Q: The target is a response regulator transcription factor from the Terrabacteria group, with this sequence: MCAIAASRVLVVEDDGTVRGFLGRALESGGYVPVPVRTGEEALQVLHAQRGIAAALIDGLLPDMHGVRLADAILDSPKGQSVAICFVSGAVHDPKAGAGGVSALGKPVRVAELLTAVDALVQWRRGGGSPPDQRRAALRHLEQEFLVGP

The starting minibinder is: MKKLSKEKTKKLKDIRKEIYALKKQGASRKELAKVFKKRLKENGLSKEDTIDFDVENEPSMFLVMLLKD

Predicted complex (target, then binder):
Amino acid sequence: MCAIAASRVLVVEDDGTVRGFLGRALESGGYVPVPVRTGEEALQVLHAQRGIAAALIDGLLPDMHGVRLADAILDSPKGQSVAICFVSGAVHDPKAGAGGVSALGKPVRVAELLTAVDALVQWRRGGGSPPDQRRAALRHLEQEFLVGP
Amino acid sequence: MKKLSKEKTKKLKDIRKEIYALKKQGASRKELAKVFKKRLKENGLSKEDTIDFDVENEPSMFLVMLLKD
Repeated sequence: MCAIAASRVLVVEDDGTVRGFLGRALESGGYVPVPVRTGEEALQVLHAQRGIAAALIDGLLPDMHGVRLADAILDSPKGQSVAICFVSGAVHDPKAGAGGVSALGKPVRVAELLTAVDALVQWRRGGGSPPDQRRAALRHLEQEFLVGP
Repeated sequence: MKKLSKEKTKKLKDIRKEIYALKKQGASRKELAKVFKKRLKENGLSKEDTIDFDVENEPSMFLVMLLKD
């Protein structure tokens, strides 16, 4: 399955080198990275831009915890259709969450990243999920994510 | 997509081999990062070269993580 009308993917990561890697990895899969450094910048971009299909979110950002950003995205009308994928050093195995919410561990392989993003784009194209289902999935991942090593 | 030059790829592969050897000898992540940054400077290699290398060569993200601040 290839992306038609190249999907835009927010990359929310404060470290420029890691952000650059994620961006180049996304480009190799035919995606358009939209790089930002903070949770607040991510929300500004979400509000201002159309066609954001997914957000890759670091677990800890300089201005907020990544889970707080995910909550804010889900609270936003534009964010209801935006897939969420955490990319964090606290995650050791990929987690396929329900409701377009998933998690990947750092270091992440290009193939793992693209497989996860492809699946999230398919979730979105399938009509997404009700907001309560998405928030429940986020809470479940939050428990695994915050309690892990 | 632009390819990392063959010359830069060879330099980064040699540097990675040195980093692996130091890691096997027990060097800390901090020590590995210091050596890697020094080798980048000595060889005229950039952060962007490292990103391109890790995207194009296995294992992904290994050298990028040494540059994370």

A: Every structure and every effect on binding described here comes from computation rather than experiment.

Q: What does M65R+L67E do?

A: The variant is predicted to bind far worse, so the starting design remains the running best. In the binder's fourth helix, Leu67 rests against target Thr17, while Met65 grazes target Val18 and Pro107. With both mutations, the binder cannot be placed reliably. Charged side chains may suit this largely nonpolar surface poorly, though neither mutation can be blamed alone.

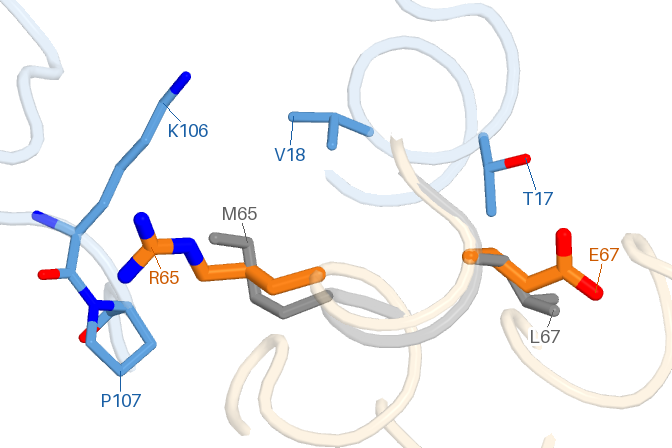
M65R+L67E is shown with old side chains in gray, new ones in orange, and target Thr17, Val18, Lys106 and Pro107 in blue. Each close-up shows one of several predicted models, with close polar atoms joined by dashes; the text goes by what most predictions agree on, which may be fewer bonds.

Q: How does M61L fare?

A: It is predicted to bind worse and is dropped. Binder Met61, also in the fourth helix, nestles among target Val18, Phe21, Pro107 and Val108, whereas leucine yields no dependable pose. Both residues are hydrophobic, so shape probably matters: methionine's long, flexible chain may reach where branched leucine cannot.

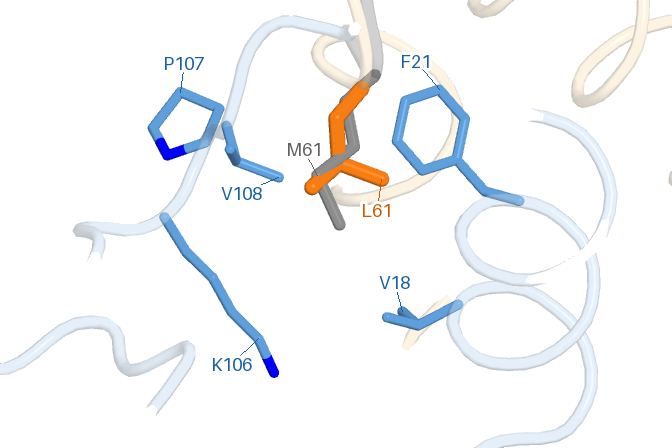
M61L is shown with target Val18, Phe21, Lys106, Pro107 and Val108.

Q: And I51T?

A: Predicted binding is far worse, so isoleucine stays. From the binder's third helix, Ile51 lies across target Thr17, Gly20, Phe21 and Arg24. With threonine, the arrangement of the complex becomes uncertain. Glycine leaves room on the target helix, and a smaller, more polar side chain may cover that spot poorly.

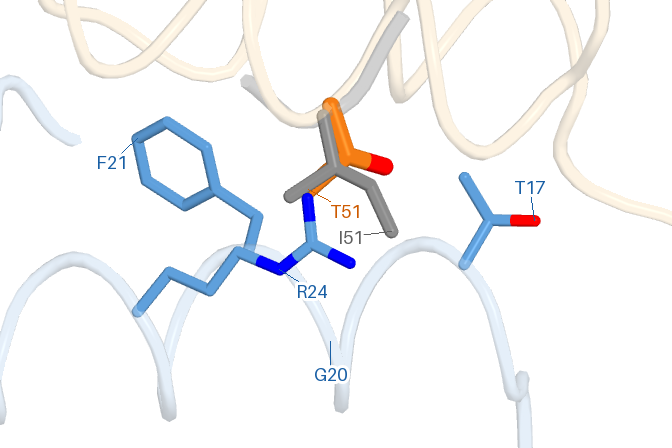
I51T is shown with target Thr17, Gly20, Phe21 and Arg24.

Q: What comes of E58N+F62E?

A: This pair is predicted to bind far better and becomes the running best. Binder loop residue 58 only brushes target Arg109, before and after. In the fourth helix, Phe62 has no steady target contact, and Glu62 just reaches target Pro107. The clearer gains are next door: binder Pro59 now meets target Val110, and binder Met61 adds target Lys106. The mutations may help this stretch settle against the target, but their contributions cannot be separated.

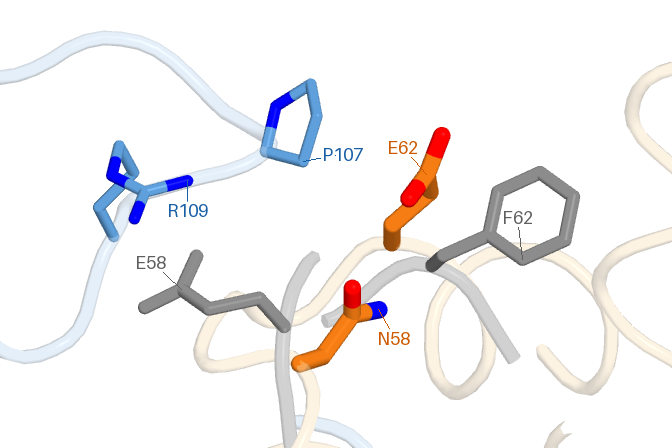
E58N+F62E is shown with target Pro107 and Arg109.

Q: What happens when F36L is added?

A: The design is predicted to bind far worse, and Phe36 is kept. Neither side chain at this position in the binder's second helix makes steady contact with the target. Yet binder Pro59 loses target Val110, and binder Met61 loses target Lys106. The effect looks indirect, perhaps because the aromatic ring supports the fold that positions those residues.

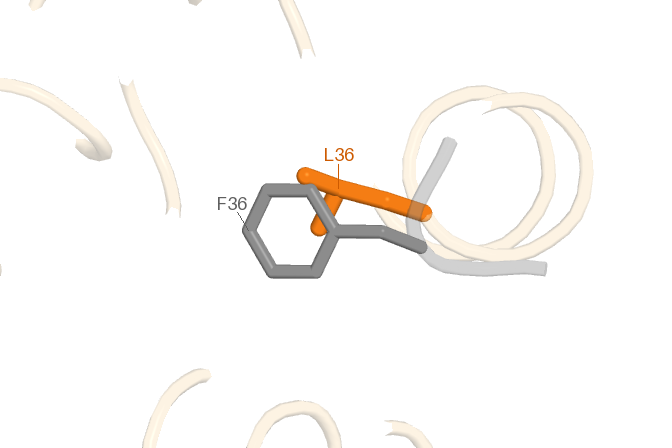
F36L is shown with no target residue near enough to draw.

Q: What about E62Q+V64L?

A: It too is predicted to bind far worse, leaving the running best unchanged. In the binder's fourth helix, Val64 sits against target Thr17, Val18 and Phe21, and Glu62 skims target Pro107. The variant has no trustworthy placement. Leucine may crowd valine's site, or the lost charge may matter.

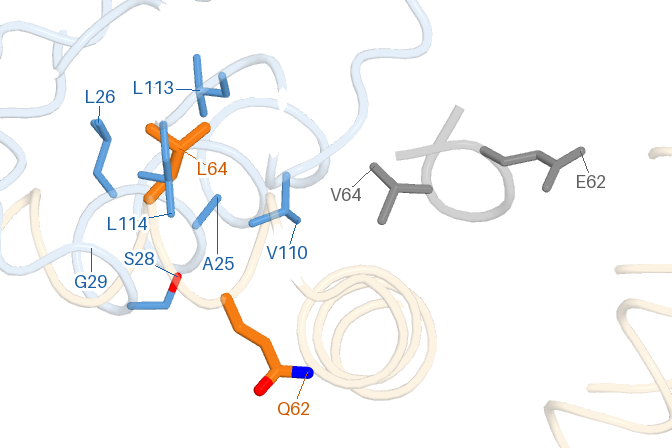
E62Q+V64L is laid onto the earlier design's pose, with target residues including Ala25, Leu26, Val110 and Leu113.

Q: And V64Y alone?

A: Tyrosine is predicted to bind far worse, so valine stays. The binder's fit against target Thr17, Val18 and Phe21 gives way to an uncertain pose. This trial isolates position 64 and suggests that a large ring is too much for the space a compact valine occupies.

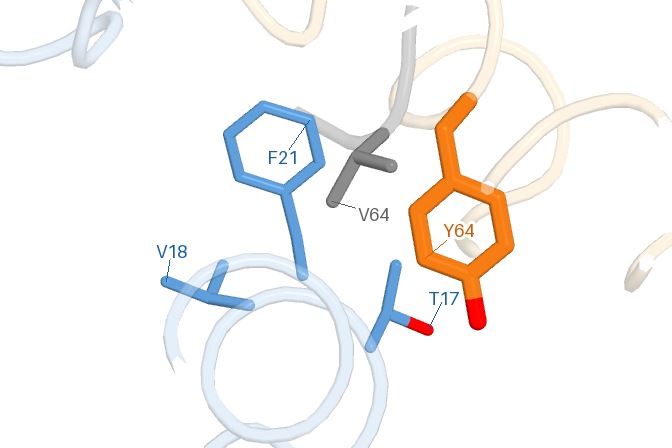
V64Y is shown with target Thr17, Val18 and Phe21.

Q: How does V55A compare?

A: It is predicted to bind far worse than the running best and is set aside. Val55, in the binder's third helix, touches target Phe21 and Arg24, and with alanine no clear binding arrangement emerges. A lone methyl group probably leaves too little nonpolar surface against the target's ring.

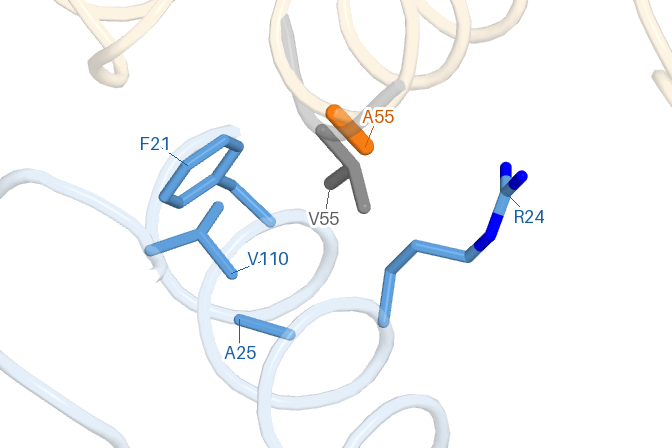
V55A is shown with target Phe21, Arg24, Ala25 and Val110.

Q: What does P59Y do?

A: The variant is predicted to bind better and takes over as the running best. This binder loop position keeps its backbone hydrogen bond to the backbone of target Val110, though proline's close fit against that residue goes. Binder Val55 gains target Ala25, and binder Glu62 settles onto target Pro107. Meanwhile binder Asp54, Val64 and Leu67 ease away from target Phe21, Val18 and Thr17, respectively. Removing proline's rigidity may let the binder reseat, but these mixed changes do not clearly explain the gain.

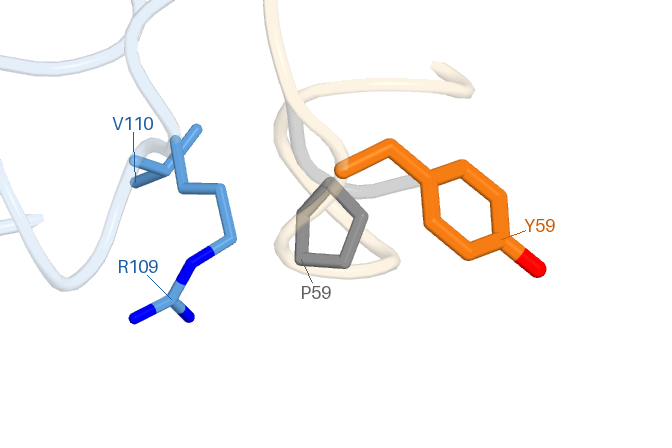
P59Y is shown with target Arg109 and Val110.

Q: What is the effect of T50A?

A: Predicted binding is about the same, and the mutation is not carried forward. Neither residue at this position in the binder's third helix steadily touches the target, which may explain the tolerance. Binder Tyr59 does lose its hydrogen bond to target Val110, and binder Val64 its contact with target Thr17, at no evident cost.

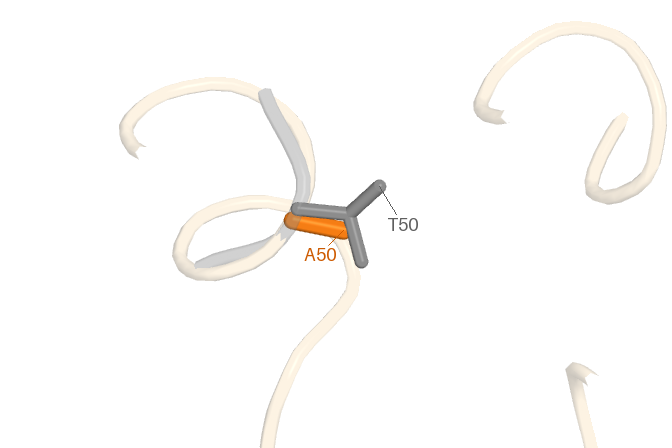
T50A is shown with no target residue close enough to include.

Q: And N58H+E62D?

A: Together they are predicted to bind far worse, so both are dropped. In the running best, binder Asn58 now lies against target Ala111 and hydrogen-bonds to its backbone, whereas histidine merely grazes target Arg109. Binder Asp62 keeps glutamate's contact with target Pro107, and binder Met1 gains target Arg24. Losing the asparagine's hydrogen bond is a plausible cause, though the shorter acid may contribute.

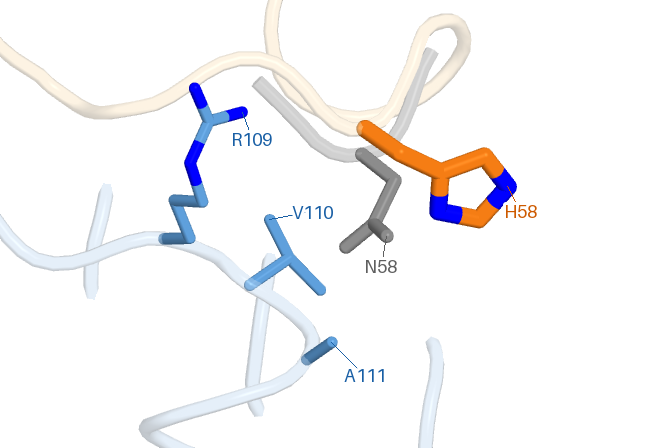
N58H is shown with target Arg109, Val110 and Ala111.

Q: Where does D54E lead?

A: It gives a new running best, predicted to bind better. Asp54, in the binder's third helix, hardly reaches target Phe21 and Val110, while Glu54 rests against that phenylalanine. Binder Val64 also regains target Val18. Glutamate's extra methylene plausibly brings it to the ring while preserving the charge.

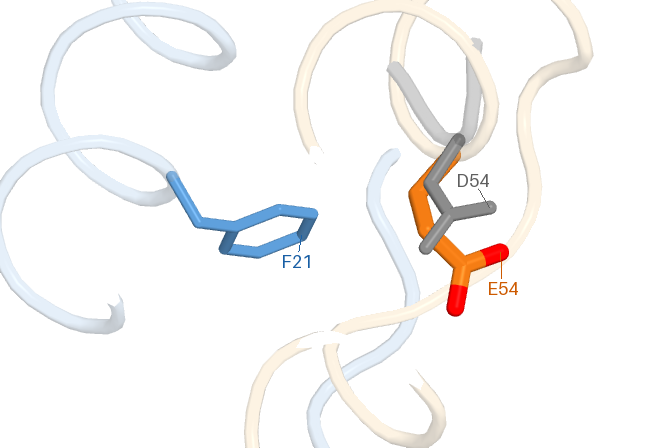
D54E is shown with target Phe21.

Q: What about M61L+E62I?

A: This variant is predicted to bind far worse and is not kept. Binder Met61 by now contacts target Val18, Phe21, Leu22, Lys106, Pro107 and Val108, and its backbone hydrogen-bonds to that of Val108. Leucine retains only Phe21 and Pro107. Binder Ile62 touches target Pro107 as glutamate does. Binder Lys47 loses target Thr17, and binder Tyr59 its bond to target Val110, although binder Val55 and Ser60 gain target Val110 and Pro107, respectively. Leucine's poorer fit agrees with the result for M61L alone, but isoleucine's share is unknown.

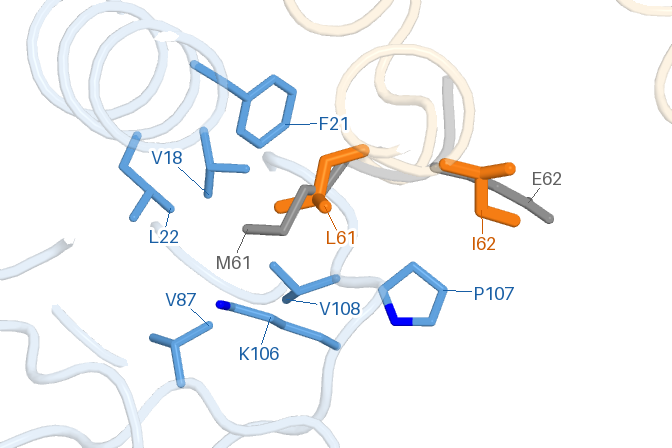
M61L+E62I is shown with target Val18, Phe21, Leu22, Val87 and Lys106 through Val108.

Q: How does Y59R+V64M turn out?

A: Binding is predicted to be worse, so the running best stands. Binder Arg59 preserves the backbone hydrogen bond with target Val110. Binder Met64 keeps target Thr17 and Phe21 but loses Val18, and binder Glu54 slips off target Phe21. This fits a preference for compact valine at position 64, although arginine could also play a part.

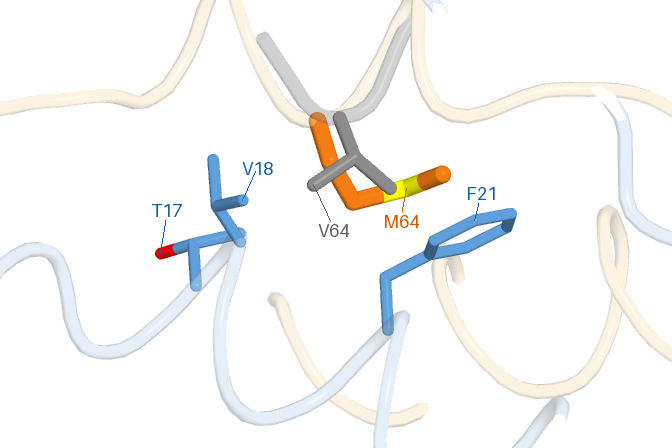
V64M is shown with target Thr17, Val18 and Phe21.

Q: And E54Y+V55E?

A: The pair is predicted to bind far worse and is discarded. Beforehand, binder Glu54 meets target Phe21, and binder Val55 covers target Phe21, Arg24 and Ala25. Afterward, the binder's position is unresolved. Burying a charge in valine's place may cost more than the nearby arginine can repay, and tyrosine's bulk may also interfere.

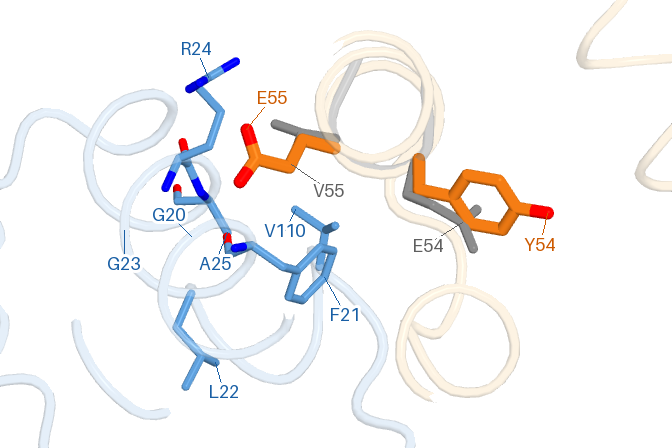
E54Y+V55E is laid onto the earlier design's pose, with target Gly20 through Ala25 and Val110.

Q: What does D52W do?

A: It is predicted to bind about as well as the running best, which keeps Asp52. That residue, in the binder's third helix, forms a salt bridge with target Arg24, and tryptophan lies against the same arginine instead. Binder Glu54 loses target Phe21, and binder Val64 loses target Val18. Aromatic rings can pair favorably with arginine, which may offset these losses.

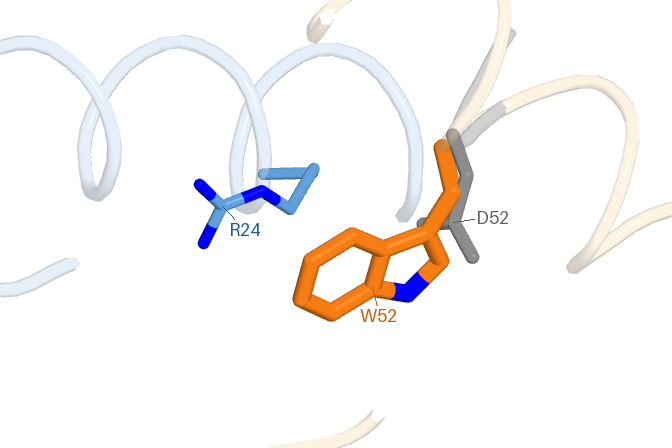
D52W is shown with target Arg24.

Q: Which design is best overall?

A: It carries D54E+E58N+P59Y+F62E and is predicted to bind far better than the start, with a confidently modelled interface. Its sequence is: MKKLSKEKTKKLKDIRKEIYALKKQGASRKELAKVFKKRLKENGLSKEDTIDFEVENNYSMELVMLLKD

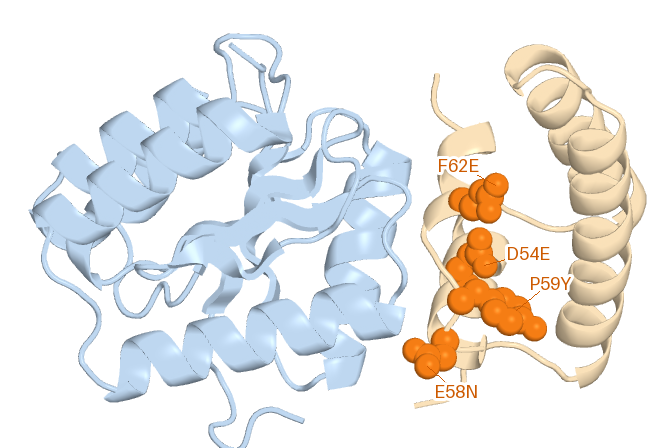
The whole final complex is shown with the target in pale blue, the binder in pale orange, and side chains that differ from the start as orange spheres.

Q: What does this target want from a binder?

A: The predictions favor closely fitted hydrophobic side chains around target Phe21. On the binder, that means isoleucine at 51, valines at 55 and 64, and a flexible methionine at 61 reaching between the target's helix and its Lys106 to Val108 loop. Away from the interface, they favor keeping binder Phe36.

At the edges, they favor binder Glu54 beside target Phe21, and Tyr59 over proline, with its backbone bonded to target Val110. Binder Asn58, bonded to target Ala111, and binder Glu62, against target Pro107, are supported as a pair. Opposite target Arg24, either aspartate or tryptophan serves at binder position 52.

The changes to avoid are smaller residues at 51 or 55, leucine at 61 and a bulky ring at 64. New charges at 55, 65 or 67 also look unfavorable, though that evidence comes only from paired mutations.